A histidine sits among leucines on the first helix of our target, a tetratricopeptide repeat protein from an unclassified Pseudomonas. The binder facing it is a 125-residue nanobody. Every structure and outcome here is a computed prediction, and none comes from an experiment.

Target: MPTYYHLGLALTDLGQYREAAEAFSTGLQRQPDYAWAYYARGIAYDHLGDKDDAKADFMKFSQIANKKYVLEEQKAKLAEYRISMP

Starting nanobody: QVQLVESGGGSVQAGGSLRLSCAASGYTSGTDAFGWFRQAPGKEREGVAALILGLDKAYYADSVKGRFTVSLDNAKNTVYLQMNSLKPEDTALYYCAATFLYRTDDGYKEPYRYWGQGTQVTVSA

Structure prediction before any mutation:
Amino acid sequence: MPTYYHLGLALTDLGQYREAAEAFSTGLQRQPDYAWAYYARGIAYDHLGDKDDAKADFMKFSQIANKKYVLEEQKAKLAEYRISMP
Amino acid sequence: QVQLVESGGGSVQAGGSLRLSCAASGYTSGTDAFGWFRQAPGKEREGVAALILGLDKAYYADSVKGRFTVSLDNAKNTVYLQMNSLKPEDTALYYCAATFLYRTDDGYKEPYRYWGQGTQVTVSA
Repeated sequence: MPTYYHLGLALTDLGQYREAAEAFSTGLQRQPDYAWAYYARGIAYDHLGDKDDAKADFMKFSQIANKKYVLEEQKAKLAEYRISMP
Repeated sequence: QVQLVESGGGSVQAGGSLRLSCAASGYTSGTDAFGWFRQAPGKEREGVAALILGLDKAYYADSVKGRFTVSLDNAKNTVYLQMNSLKPEDTALYYCAATFLYRTDDGYKEPYRYWGQGTQVTVSA
């Protein structure tokens, strides 16, 4: 269910990045192939300065996301972490 | 086709109260979250409050905790933002927004698909 994904995004919008990452993690425990949750948790970790955790999440996103729906905004963020999406 | 219409904005002196309304019309049965956002002149839009329906729980930005309360009237499909103890720093254009449940086959990336036009809140010292 995407409820925890929406919670994580709402918490990100409120500037509560640690809590957002926890919400995304809860959702990923229930649906570990939810590509956009990895991207969103990566963004939360990026805001926290947790660059290793952010990179791991962006890498997972790059590996499992449907490339059809990945836009230039996401590709640019991944490039900051030296991750390319073919 | 979902439409969101905000109302209840206005001018008030510091310490005052306002209640914003966000009336939803159209197809809303899949809505999972409502959000309130604000944007002051020359600043980026920021989240103020969120109501997560699947958890029946509200969340608030630190700057408004204890002063603002979000609520929902299901019968009227209307979300409210009660703003108490208003400060000049709360002056902004206030928007409501709504999500729908994520569908894996459409590649959804934006949580809030529907936005209102905004209602102005002005708080004078």

Numbering runs sequentially along each chain, with no antibody scheme. At the outset, the binder's CDR1 hydrogen-bonds to the target's His6, CDR2 covers Thr3, Leu7 and Leu11, and CDR3 reaches Pro2, Leu9, Tyr34 and Trp36. The framework meets Asp13 and Gln16. Each step swaps binder residues in the best design so far, called the reference.

The first step, Tyr102Ala + Asp106Phe + Tyr108Phe, brings a large loss in predicted affinity. In CDR3, Tyr102 rests against the target's Pro2 and Tyr34, while Asp106 and Tyr108 only graze Tyr69 and Trp36. The variant has no reliable pose, and the blame cannot be divided among its swaps.

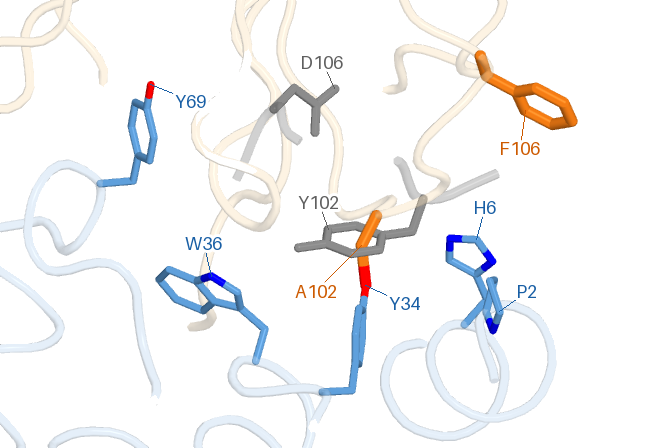
Tyr102Ala and Asp106Phe near the target's Pro2, Tyr34 and Tyr69, with old side chains gray, new ones orange and target residues blue. Each close-up shows one of several predicted models, with close polar atoms joined by dashes; a bond that most other predictions lack is treated as absent in the text.

With Gly107Leu, the binder is predicted to perform far worse than the reference. This CDR3 glycine just brushes the target's Trp36, and with leucine no convincing pose emerges. The loop may need glycine's flexibility, or lack room for a side chain.

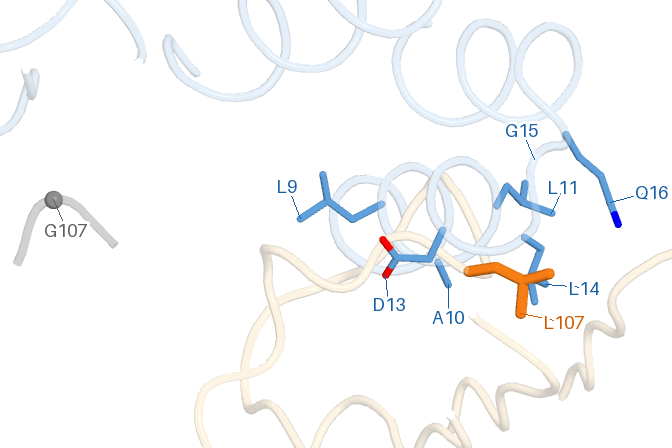
Gly107Leu laid onto the reference pose, with the target's residues from Leu9 to Gln16.

Tyr102Phe leaves the modelled interaction essentially undisturbed. Phenylalanine keeps the ring but has no steady hold on the target's Pro2 or Tyr34, which suggests those contacts contribute little.

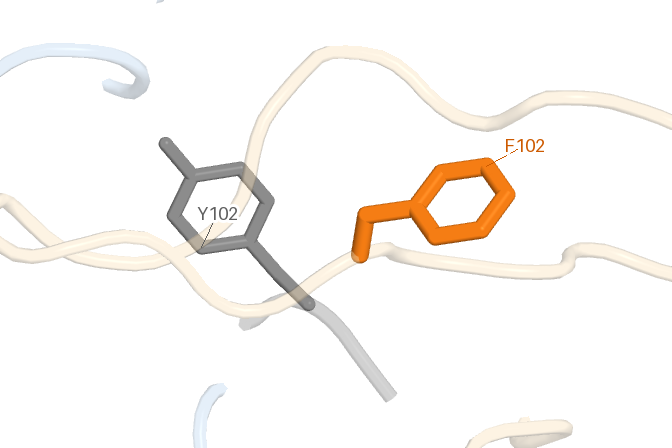
Tyr102Phe with the old binder laid onto the new pose, and no target residue close enough to draw.

Where Gly54Tyr is made, predicted affinity slips. The new CDR2 ring presses on the target's Thr3, which glycine hardly reaches, and the binder's Asp106 settles against Tyr69. But neighboring Leu55 comes off the target's Leu7, so the added bulk may displace a more useful hydrophobic contact.

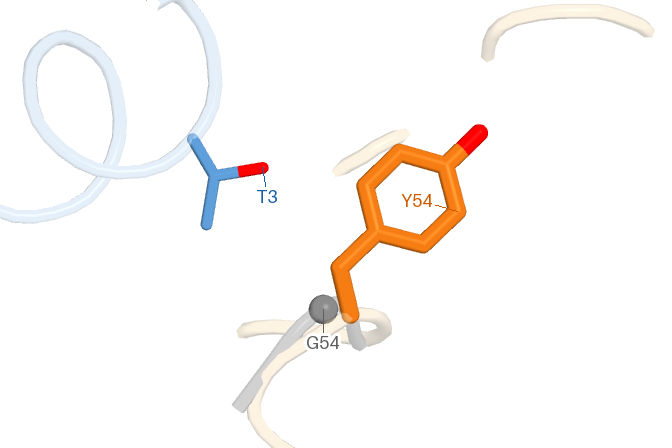
Gly54Tyr beside the target's Thr3.

Tyr102Asn against the reference is a predicted tie. The small polar side chain makes no lasting target contact, while the binder's Tyr108 picks up the target's Leu9. Position 102 seems not to need a ring.

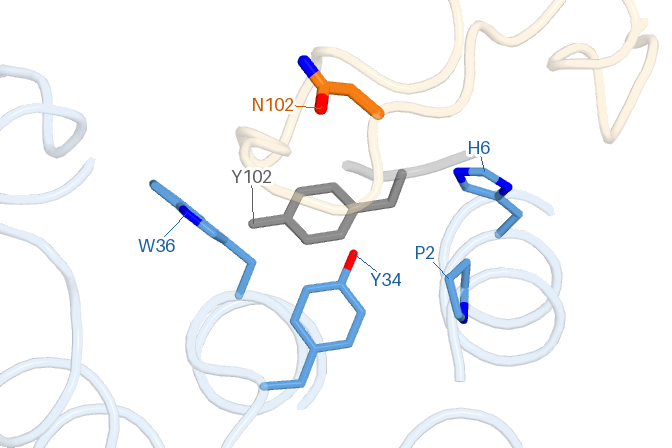
Tyr102Asn with the target's Pro2, His6, Tyr34 and Trp36.

Leu55Val + Tyr59Phe + Gly107Met gives a steep drop in computed affinity. In the reference, Leu55 covers the target's Thr3 and Leu7, and Tyr59 covers Leu7 and Leu11. The variant cannot be placed with confidence. Losing Gly107 is a suspect, given the leucine result, but the CDR2 swaps could also contribute.

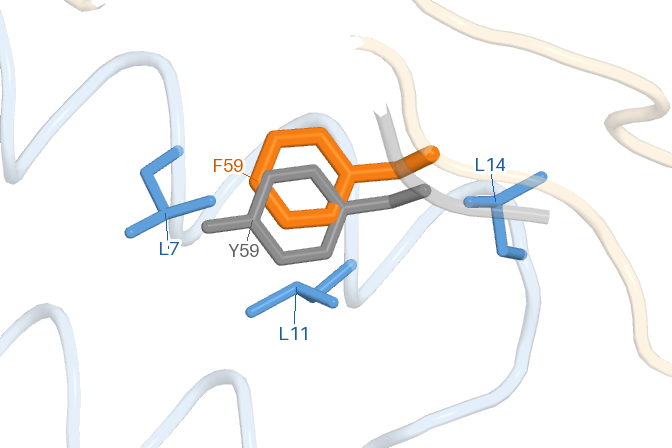
Tyr59Phe with the target's Leu7, Leu11 and Leu14.

The Asp32Glu + Gly54Val + Leu55Phe form is expected to bind less well than the reference. In CDR1, Glu32 keeps the hydrogen bond to the target's His6 but no longer lies against it. Val54 meets Thr3, Phe55 adds Tyr4 to the Thr3 and Leu7 contacts, and the binder's Tyr108 gains Trp36 and Tyr39. Touching more of the target does not guarantee a better design.

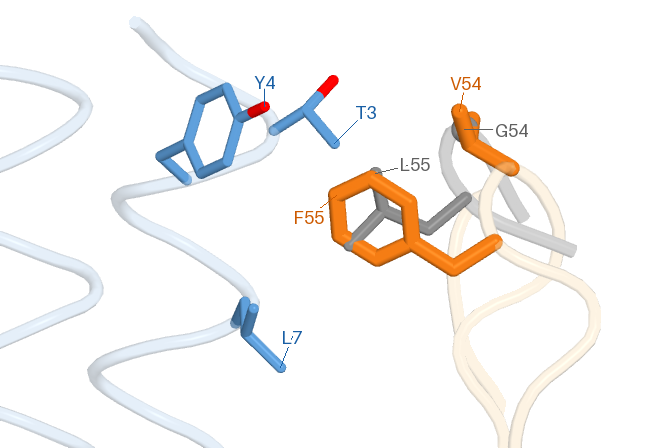
Leu55Phe and Gly54Val with the target's Thr3, Tyr4 and Leu7.

Tyr59Trp badly undermines the predicted interaction. Tyrosine lies across the target's Leu7 and Leu11, whereas the tryptophan variant finds no dependable pose. Both rings suit leucines chemically, so the larger indole is probably a poor fit in shape.

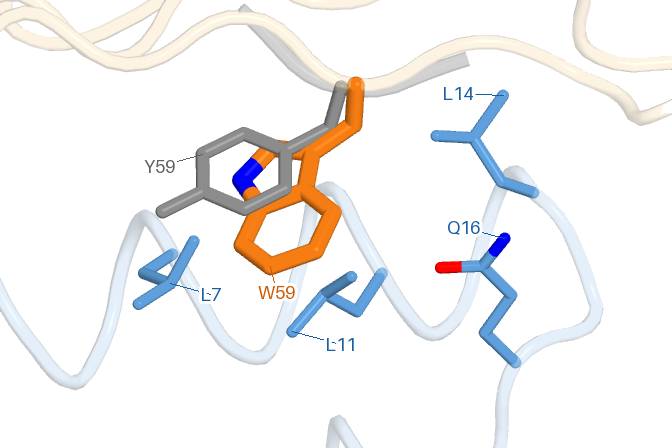
Tyr59Trp with the target's Leu7, Leu11, Leu14 and Gln16.

With Leu55Lys + Tyr59Arg + Asp106Tyr, modelled affinity falls sharply, and again the pose is uncertain. Positive charges replace both CDR2 side chains that share the target's Leu7, and a nonpolar patch offers nothing to offset burying them. That is a plausible cause, though the CDR3 swap near the target's Tyr69 is not ruled out.

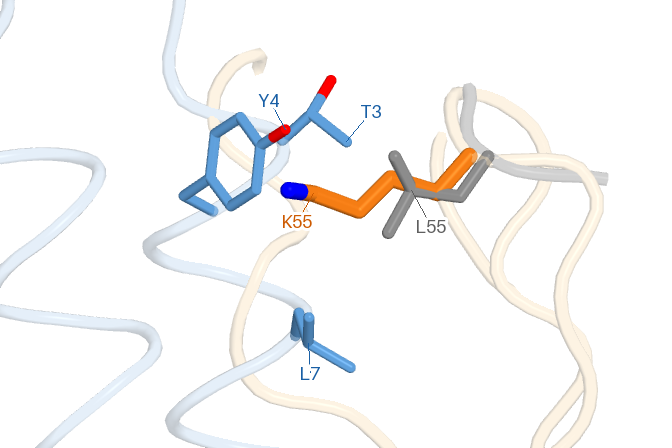
Leu55Lys laid onto the reference pose, with the target's Thr3, Tyr4 and Leu7.

For Tyr59Pro + Tyr102Lys + Thr104Met, the predicted advantage goes to the reference. Pro59 keeps the target's Leu7 and Leu11 and adds Leu14. Lys102 lets go of Pro2 and Tyr34, while Met104 reaches Tyr34, which threonine does not. The binder's Ile52 gains His6 and its Arg103 hydrogen-bonds to Tyr69. However, the backbone hydrogen bond from framework Gly47 to the target's Asp13 disappears, and that may outweigh the additions.

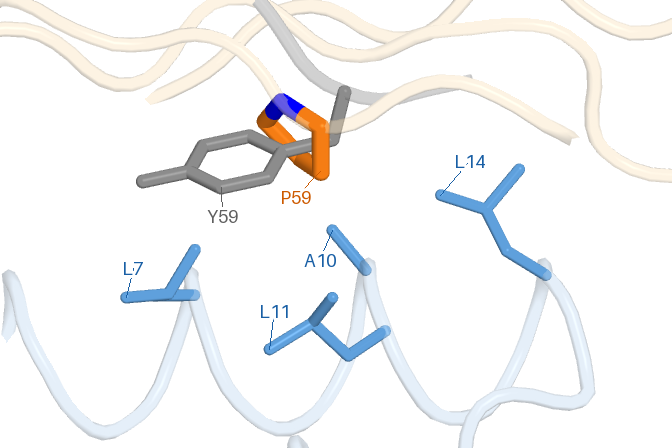
Tyr59Pro with the target's Leu7, Ala10, Leu11 and Leu14.

Tyr59Phe + Thr99Asp + Tyr112Trp yields a loss in predicted affinity. Phe59 still covers the target's Leu7 and Leu11, and Asp99, like threonine, only skims His6. Trp112 turns glancing contacts into packing on Ala10 and a hydrogen bond to Asp13. These contacts do not explain the decline.

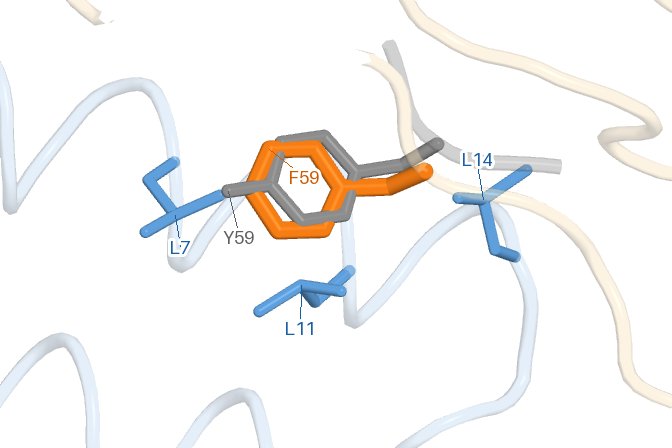
Tyr59Phe beside the target's Leu7, Leu11 and Leu14.

The Tyr102Gly form performs on a par with the reference in the prediction. The contacts with the target's Pro2 and Tyr34 go, while the binder's Leu55 gains Tyr4 and its Tyr108 gains Trp36 and Tyr39. Since even glycine is tolerated here, the first step's collapse more likely involves its other swaps.

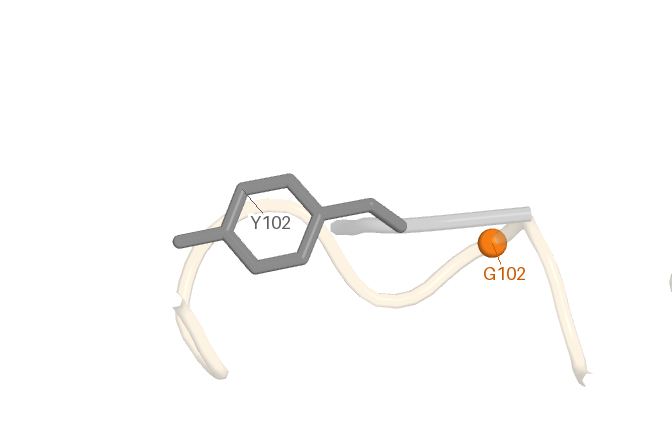
Tyr102Gly with the old binder laid onto the new pose, and no target residue near enough to show.

Glu110Val reinforces the modelled interaction and becomes the new reference. The CDR3 glutamate has no stable partner, but valine sits against the target's Tyr69, and the pose shifts. The binder's Pro111 now meets Tyr5 and Trp36, and the Lys109 backbone hydrogen-bonds to Tyr34, while Tyr59 leaves Leu11. Trading a charge for a compact hydrophobe plausibly lets the loop settle onto these aromatic rings.

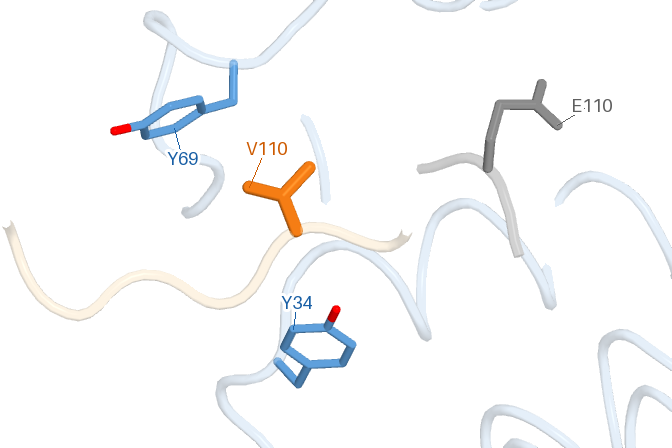
Glu110Val with the old binder laid onto the new pose, near the target's Tyr34 and Tyr69.

Where Gly30Ser + Phe100Leu + Tyr112Lys is added, predicted affinity climbs, and all three swaps carry forward. Positions 30 in CDR1 and 112 in CDR3 have no steady target contact before or after, and Leu100 grazes the target's His6 just as phenylalanine does. The contacts offer no explanation, and no single swap can claim the credit.

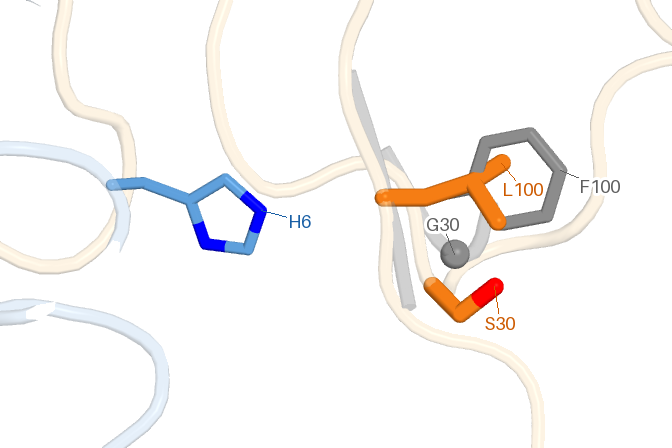
Phe100Leu and Gly30Ser, with the target's His6.

Thr99Asp, now alone, has the predicted advantage over the reference and is kept. In this pose, both threonine and aspartate lie against the target's His6. The binder's Lys109 moves its backbone hydrogen bond from Tyr34 to Trp36, Val110 gains Trp36, and Leu101 leaves Tyr5 and Tyr34. A carboxylate may suit the histidine, though no hydrogen bond between them appears. The same swap belongs to an earlier losing trio, so either its companions or the earlier pose may have masked its benefit.

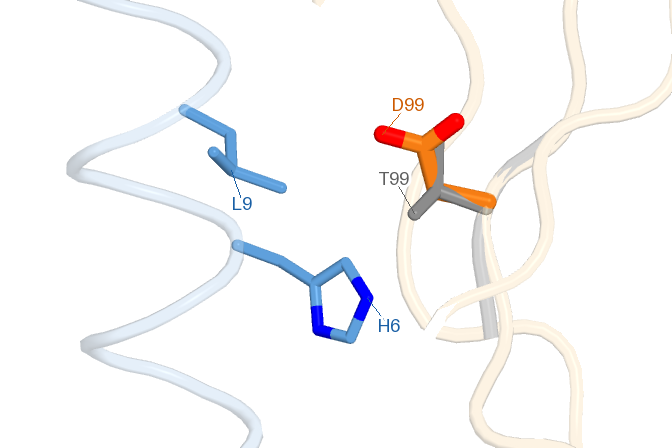
Thr99Asp with the target's His6 and Leu9.

Tyr108Asn gives parity in predicted affinity, so the reference stays. Tyrosine spans the target's Trp36, Asn66 and Tyr69. Asparagine keeps only Tyr69, and the binder's Lys109 loses its backbone bond to Trp36. Neither the ring nor that bond appears essential.

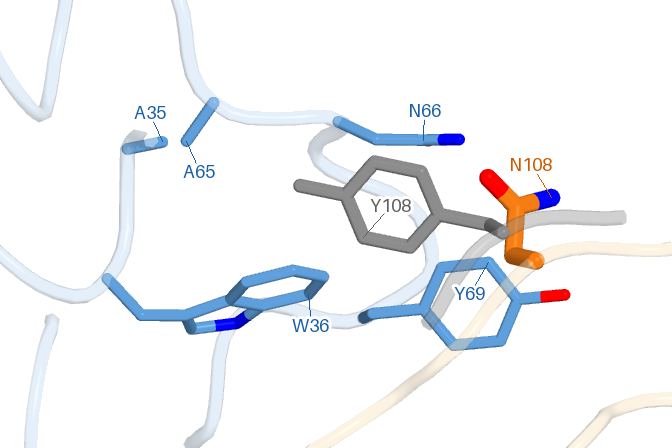
Tyr108Asn with the target's Trp36, Asn66 and Tyr69.

The best design overall carries Gly30Ser + Thr99Asp + Phe100Leu + Glu110Val + Tyr112Lys. It is predicted to bind far better than the starting nanobody, with a confidently modelled interface.

Final nanobody: QVQLVESGGGSVQAGGSLRLSCAASGYTSSTDAFGWFRQAPGKEREGVAALILGLDKAYYADSVKGRFTVSLDNAKNTVYLQMNSLKPEDTALYYCAADLLYRTDDGYKVPKRYWGQGTQVTVSA

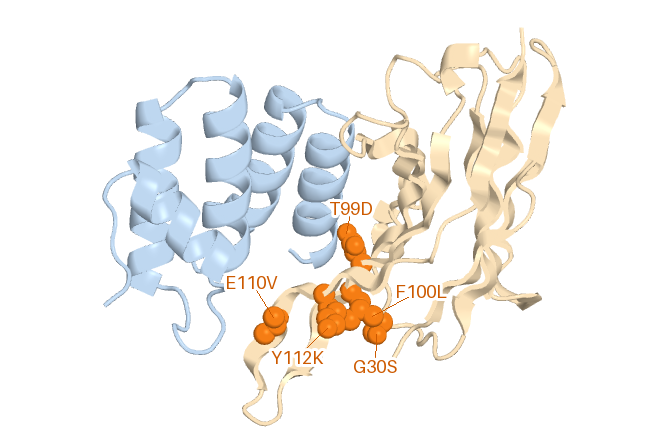
The final complex, target pale blue and binder pale orange, with side chains that differ from the start as orange spheres.

So what does this target want? The predictions favor a CDR3 that nestles against its aromatic residues, with a compact hydrophobe at binder position 110 on Trp36 and Tyr69, and Pro111 on Tyr5 and Trp36. Around the target's His6, they favor the binder's Asp32 and Asp99, alongside Leu101. The final model also pairs binder Asp106 with target Lys68 and binder Arg113 with target Asp13 in salt bridges, though neither is tested alone.

On the target's first helix, the predictions favor keeping the binder's nonpolar cover: Ile52 and Tyr59 on Leu7, and Leu55 on Thr3. The framework holds on through Phe37 against Asp13 and through backbone hydrogen bonds from Gly47 to Asp13 and Tyr60 to Gln16. Binder positions 102 and 108 look forgiving. The changes to avoid, by these predictions, are bulk in place of Gly54 or Gly107, tryptophan at 59 and, less certainly, positive charges facing the target's leucines.